Student: The target is a protein kinase domain-containing protein from Mesangiospermae.

Target sequence: MKKKGTNLVRGRFLYWKSCQVQIVKTNDTVSGLKLTAVRTYSKQLFIALKHLKDCSILHCDIKPDNILVNGSKNLLKLCDFGSALPAGINDITPILVSRFYRAPEIILGLPYDHSLDMWSVGCCLYELYTGKILFPGGTNNGMLWLHMQLKGPFPKKMLRKGAFTTQHFDQDLNFHATDENLMKKR

Starting minibinder: SEEEEFEEMVEELEEILEELEEKFPDDKKARAFLAFFKSGMFGPNIESLLRVARLFLEEMEKRQ

Predicted complex (target, then binder):
């Protein structure tokens, strides 16, 4: 039963049902995608992020499993808004976002905004290009260690404000690693 | 049934979008949400989109 002015929803879903879609990362992409494909997906992901920012929605679960492409592999969709939040709420929890794609402000318990989705997109793009997870930490502590190995130490001002900083740093703001597996892989 | 549940979700989502157009016709965020839906970049799970639409309408109504 259709109402005037609302045909858009039904038409959109009938179109989506007719499209062949698959997740962007499959077993066939384990060695990474060509740079031209990554560039095409990058543009679309940033356009999607602009839409989210314009309507003040945080996706909060951007990862390759939630990125779909059509049969021609030239058009992409973000899916799974089950974790989505209005921007500005800032419920502080250390488990927002899937761990490999989780920004350091989430782990440290700082206020967050649209940059958390930008962080996740960056992790996804690296993974699509290389075939490898950028930050494969086994715990939040391991994630912070990996972040610092790539980007250097966190600013002390940032650490002092984090609600969860004391789980990972001592009173002098020195990091204490608890993930022995990452230390071995070093 | 699954078909009846799908149709109910489609109807609710249509009602939310219509309500946004009626209550907030000149609001930049409401226009952005409609553009988000029209972009074709988000989906295909209607249940999760309906969840987002409910959250968005709630937030818009709090601002009145």
């Amino acid at each position: 039963m259709k109402k005037k002015g609302t045909n858009l929803v039904r038409g959109r879903f009938l179109y989506w049902k007719s499209c062949q879609v698959q997740i962007v990362k499959t077993n066939d992409t384990v060695s990474g995608l060509k740079l031209t494909a990554v560039r095409t997906y990058s543009k679309q992901l940033f356009i999607a992020l602009k839409h989210l920012k314009d309507c003040s929605i945080l996706h909060c679960d951007i990862k390759p499993d939630n990125i779909l492409v059509n049969g021609s592999k030239n058009l992409l969709k973000l899916c799974d808004f089950g974790s989505a939040l209005p921007a500005g709420i800032n419920d502080i929890t250390p488990i927002l976002v899937s761990r490999f794609y989780r920004a350091p402000e989430i782990i440290l318990g700082l206020p967050y905004d649209h940059s958390l989705d930008m962080w996740s997109v960056g992790c996804c793009l690296y993974e699509l290009y290389t075939g490898k997870i950028l930050f494969p930490g086994g715990t939040n502590n391991g994630m912070l260690w990996l972040h610092m190995q790539l980007k250097g130490p966190f600013p002390k001002k940032m650490l002092r404000k984090g609600a969860f900083t004391t789980q990972h740093f001592d009173q002098d703001l020195n990091f204490h690693a608890t993930d022995e597996n990452l230390m071995k892989k070093r | 049934s699954e078909e009846e549940e799908f149709e109910e979700m489609v109807e609710e989502l249509e009602e939310i979008l219509e309500e946004l157009e009626e209550k907030f016709p000149d609001d930049k965020k409401a226009r952005a949400f409609l553009a988000f839906f029209k972009s074709g970049m988000f989906g295909p799970n209607i249940e999760s989109l309906l969840r987002v639409a409910r959250l968005f309408l709630e937030e818009m109504e709090k601002r009145q």

Tutor: All the structures and outcomes here are computed predictions, untested by experiment.

Student: The first mutant changes binder Leu49 to Met. In helix 3, the leucine rests against target Phe13, Trp16 and Phe81. Is the binder predicted to become less sticky?

Tutor: No, about equally sticky, so the starting design remains the incumbent, our best so far. Met49 keeps only target Phe81, but new contacts elsewhere may compensate.

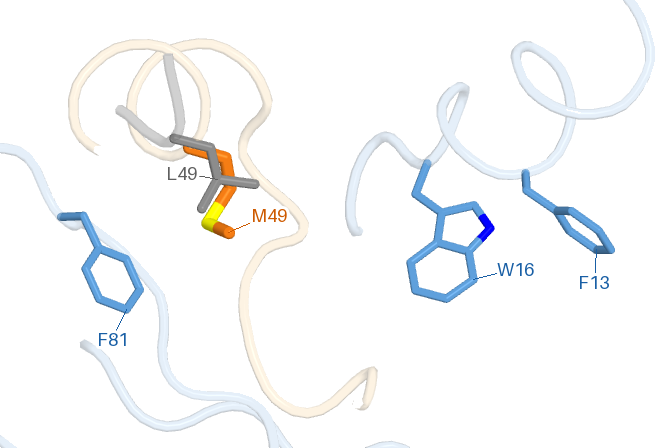
Binder Leu49 to Met, with the old side chain gray, the new one orange, and target Phe13, Trp16 and Phe81 blue. Dashes in these pictures mark polar contacts in a single prediction; the text counts only contacts that most of the models share.

Student: In the binder's loop, Met41 touches target Gln44, Ile47 and Ala48, and its backbone hydrogen-bonds to that of target Leu78. How would you characterise Met41 to Glu?

Tutor: Predicted binding is greatly impaired. Glu41 hydrogen-bonds to target His51 and gives up the old contacts, backbone bond included. A short, charged side chain probably suits that largely nonpolar patch poorly.

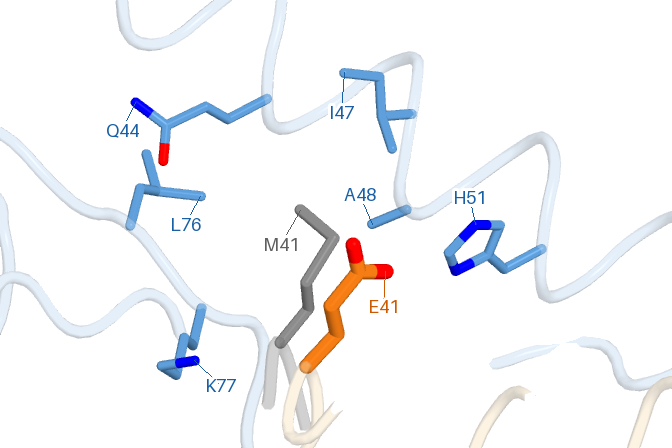
Binder Met41 to Glu, with target Gln44, Ile47, Ala48 and His51.

Student: Pro44, in the same binder loop, lies against target Trp16 and Leu68. Would Pro44 to Ile be expected to mature affinity?

Tutor: No, it sharply erodes predicted affinity. Ile44 meets target Phe81 instead, and binder Gly40 and Ser48 lose hydrogen bonds to the target. Proline's rigid ring may hold the loop in shape.

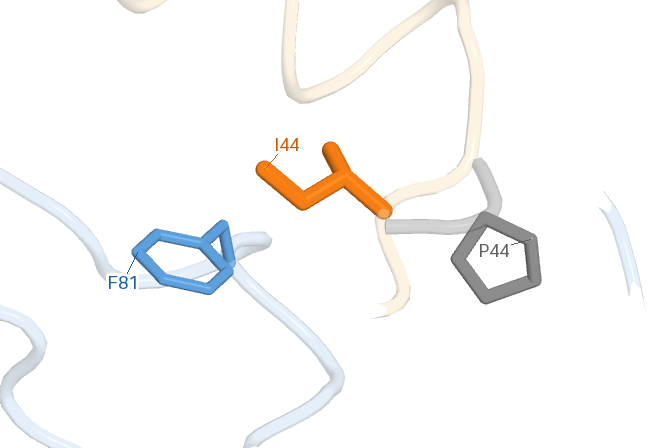
Binder Pro44 to Ile near target Phe81, with the old binder overlaid on the new pose.

Student: Binder Ala35, in helix 2, only grazes target His51. Is modelled binding better with Ala35 to Tyr?

Tutor: No, far worse. Tyr35 does lean on that histidine, but binder Phe33 loses target Ile57, and binder Phe36 loses target Cys55. The bulky ring seems to unsettle its neighbours.

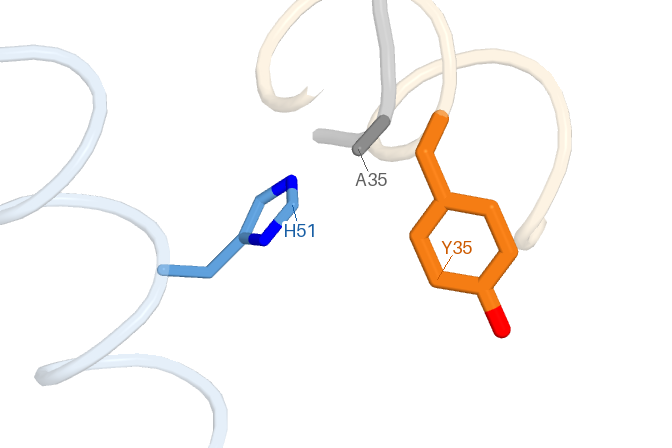
Binder Ala35 to Tyr, beside target His51.

Student: Binder Leu55, in helix 3, just brushes target Ala84. Does Leu55 to Met weaken or strengthen predicted binding?

Tutor: It strengthens it, and this mutant becomes the incumbent. Met55 nestles against target Ile57, Ala84, Leu85 and Pro86. Its longer, flexible side chain probably reaches a nonpolar patch that branched leucine cannot fill.

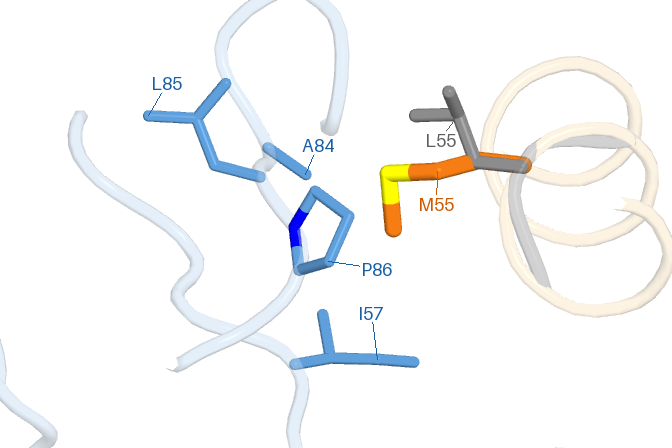
Binder Leu55 to Met, with target Ile57, Ala84, Leu85 and Pro86.

Student: The next mutant pairs binder Phe37 to Ala in helix 2 with Ile46 to Pro in helix 3. The phenylalanine contacts target Leu8, Val9 and Phe13, and the isoleucine also meets that Phe13. Would the predictions prefer this to the incumbent?

Tutor: No, the incumbent is expected to bind far better. Ala37 scarcely reaches target Val9, while Pro46 still touches target Phe13. Losing the ring removes nonpolar packing, and proline may strain the helix, but the two effects cannot be separated here.

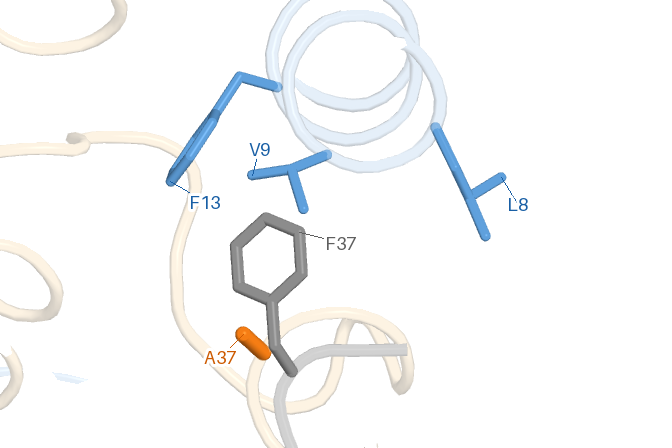
Binder Phe37 to Ala, with target Leu8, Val9 and Phe13.

Student: Binder Lys29, in helix 2, lies along target Cys55 and Ser56, hydrogen-bonding to the serine. With Lys29 to Ser, is the modelled binder less sticky?

Tutor: No, about as sticky, and the incumbent stays. Ser29 has no lasting contact with the target, which suggests the lysine's contacts add little.

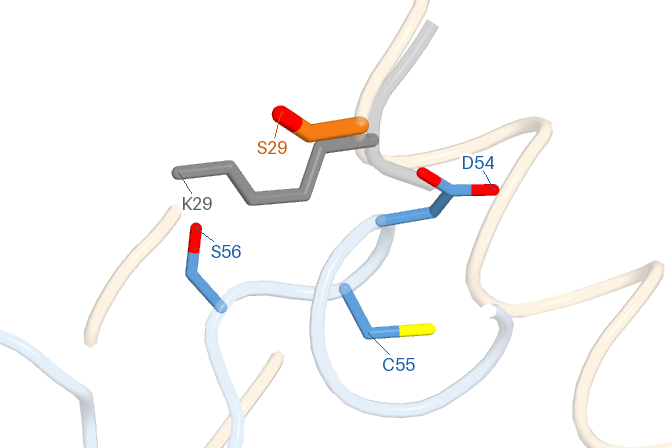
Binder Lys29 to Ser, with target Asp54, Cys55 and Ser56.

Student: Binder Ser48, in helix 3, sits against target Asp80 and Phe81 and hydrogen-bonds to the latter's backbone. Characterise the outcome of Ser48 to Lys.

Tutor: Severely impaired binding is predicted. Lys48 forms a salt bridge with target Asp80 and touches target Phe81 and Gly82, but the bond to the backbone disappears. A long side chain may fit badly here, even with a complementary charge.

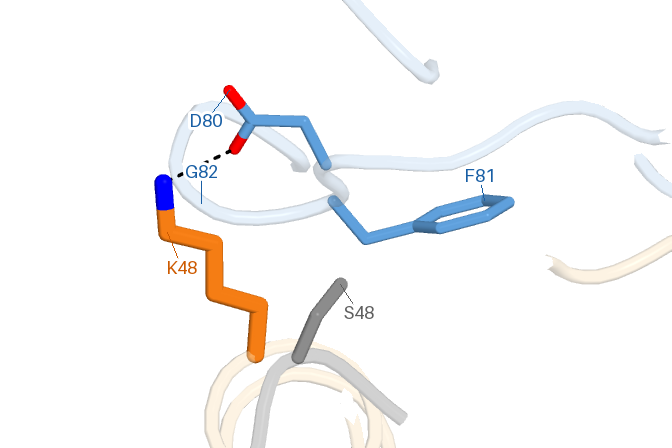
Binder Ser48 to Lys, with target Asp80, Phe81 and Gly82.

Student: Back to binder Met41, which rests on target Gln44, Ile47 and Ala48. Would Met41 to Arg count as affinity-maturing in the predictions?

Tutor: No, computed affinity stays about flat, so the edit is left behind. Arg41 keeps target Ile47 and the backbone bond to target Leu78. Its long hydrocarbon stem may stand in for methionine as glutamate's shorter one cannot.

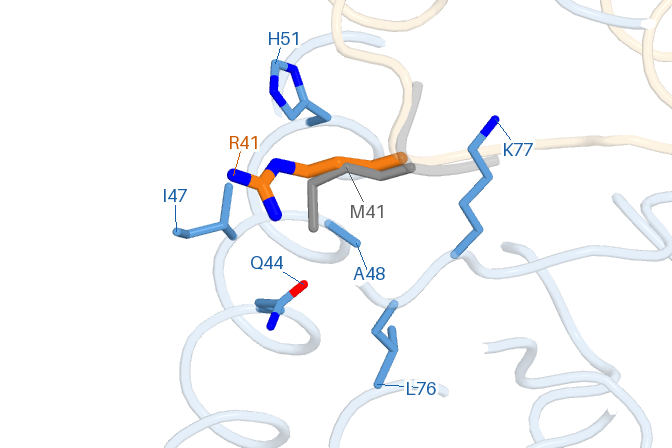
Binder Met41 to Arg, with target Gln44, Ile47 and Ala48.

Student: At that same patch, is binding expected to be better with binder Met41 to Leu?

Tutor: No, about the same, and the incumbent holds. Leu41 preserves the contacts with target Gln44, Ile47 and Ala48 and the backbone bond, so one nonpolar side chain apparently substitutes for the other.

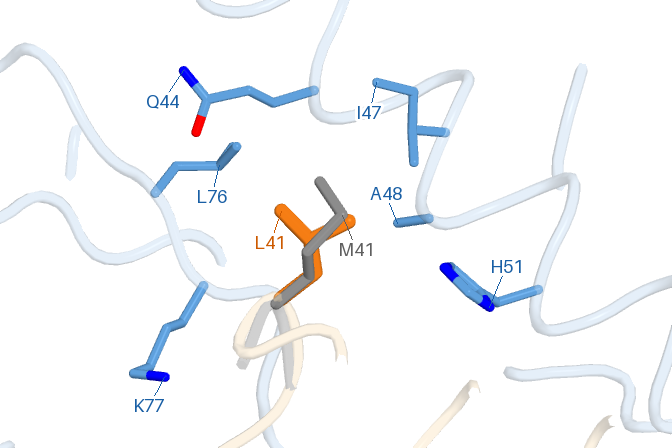
Binder Met41 to Leu, with target Gln44, Ile47 and Ala48.

Student: Now binder Met41 to Leu comes with Ser48 to Asp. The methionine covers the patch just described, and the serine adjoins target Asp80 and Phe81. Does the pair weaken or strengthen binding?

Tutor: It strengthens predicted binding, so both edits join Met55 in a new incumbent. Leu41 keeps methionine's contacts, while Asp48 hydrogen-bonds to the backbone of target Asp80 and Phe81. Those bonds may outweigh the repulsion between the nearby aspartates. Since the leucine alone changes little, the gain probably comes from Asp48, though it may need Leu41 alongside it.

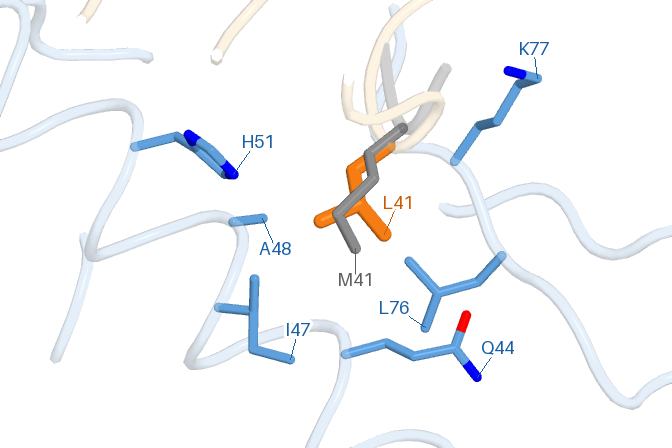
Binder Met41 to Leu within the paired mutant, with target Gln44, Ile47 and Ala48.

Student: Another mutant combines binder Phe36 to Tyr with Asn45 to Thr. The phenylalanine, in helix 2, sits among target His51, Leu52, Cys55 and Phe81; the loop asparagine skims target Phe13. Would this be preferred for engaging the target?

Tutor: No, the incumbent is predicted to bind much better. Tyr36 loses target Phe81, and Thr45 still only skims target Phe13. The tyrosine's hydroxyl may be unwelcome, but this pair alone cannot assign blame.

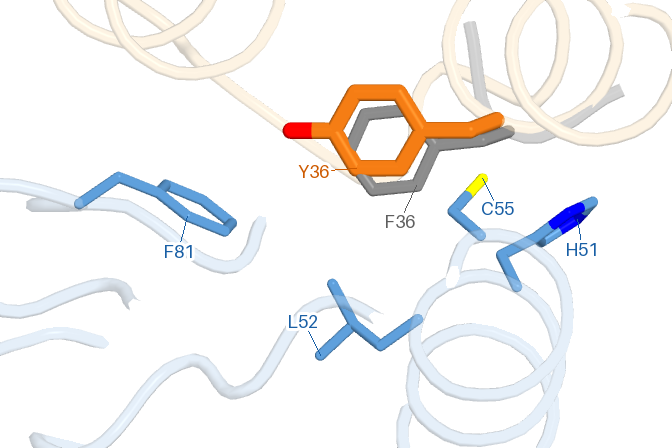
Binder Phe36 to Tyr within the paired mutant, with target His51, Leu52, Cys55 and Phe81.

Student: Take binder Phe36 to Tyr alone, starting from those same contacts. Does the binder become less sticky?

Tutor: Yes, far less sticky in the prediction. Tyr36 retains target His51 and Leu52 but loses target Cys55 and Phe81. This edit is enough to do the damage, probably because a polar hydroxyl is hard to accommodate in a snug, mostly nonpolar site.

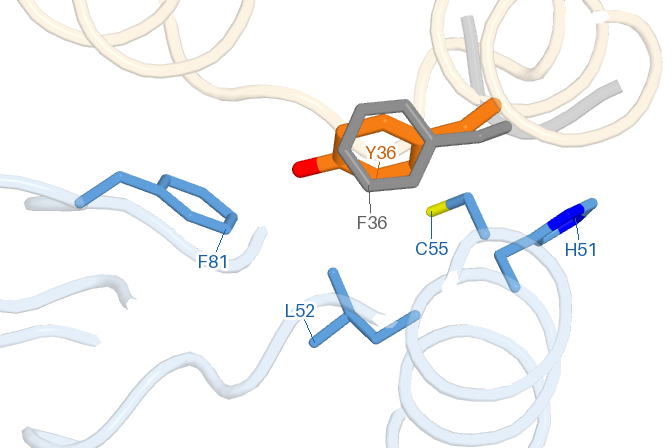
Binder Phe36 to Tyr alone, with target His51, Leu52, Cys55 and Phe81.

Student: And how would you characterise binder Asn45 to Thr alone, where the asparagine hardly meets target Phe13?

Tutor: Predicted binding is essentially unchanged, and the edit is not kept. Thr45 makes no persistent target contact, which supports tyrosine as the problem in the earlier pair.

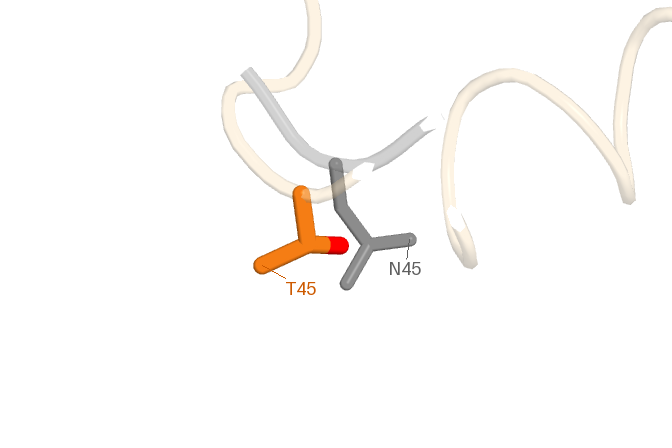
Binder Asn45 to Thr, with no target residue near enough to draw.

Student: Consider binder Phe36 to Tyr with Gln64 to Glu. The phenylalanine touches target His51, Leu52, Cys55 and Phe81, while the glutamine at the binder's tail has no stable target partner. Is this expected to mature affinity?

Tutor: No, it erodes computed affinity. Tyr36 again loses target Phe81, likely for the same reason, and Glu64 finds no partner. The setback is smaller than with tyrosine alone, which the contacts do not clearly explain.

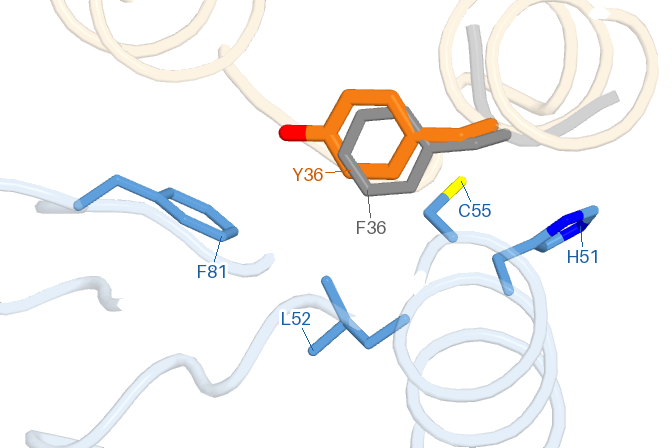
Binder Phe36 to Tyr in the mutant also carrying Gln64 to Glu, with target His51, Leu52, Cys55 and Phe81.

Student: Which design is best overall?

Tutor: The one carrying Met41 to Leu, Ser48 to Asp and Leu55 to Met. It is predicted to bind better than the start, with a confidently modelled interface.

Final sequence: SEEEEFEEMVEELEEILEELEEKFPDDKKARAFLAFFKSGLFGPNIEDLLRVARMFLEEMEKRQ

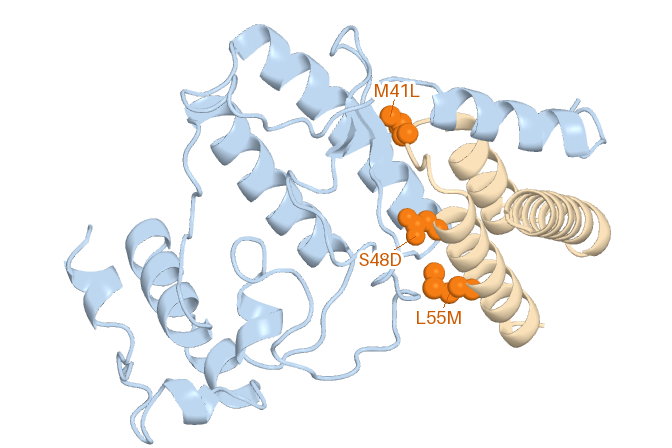
The final complex, with the target pale blue, the binder pale orange, and binder Leu41, Asp48 and Met55 as orange spheres.

Student: So what does this target want from a binder?

Tutor: The predictions favor close nonpolar packing, supported by hydrogen bonds to the target's backbone. On the binder, that means phenylalanine at 36, proline at 44 and methionine at 55. Position 48 suits a short hydrogen-bonding side chain, with aspartate doing best in the company of Leu41. Position 41 accepts methionine, leucine or arginine, all of which preserve the backbone bond to target Leu78. Binder Phe37 and Ile46 look worth keeping, though they are only changed together, and binder Phe42 is well packed but untested. Binder positions 29, 45 and 49 tolerate the edits tried.

The predictions disfavor tyrosine at binder positions 35 or 36, glutamate at 41, isoleucine at 44 and lysine at 48. Several of these make a new contact, even a salt bridge, yet sacrifice packing or backbone bonds that appear to matter more.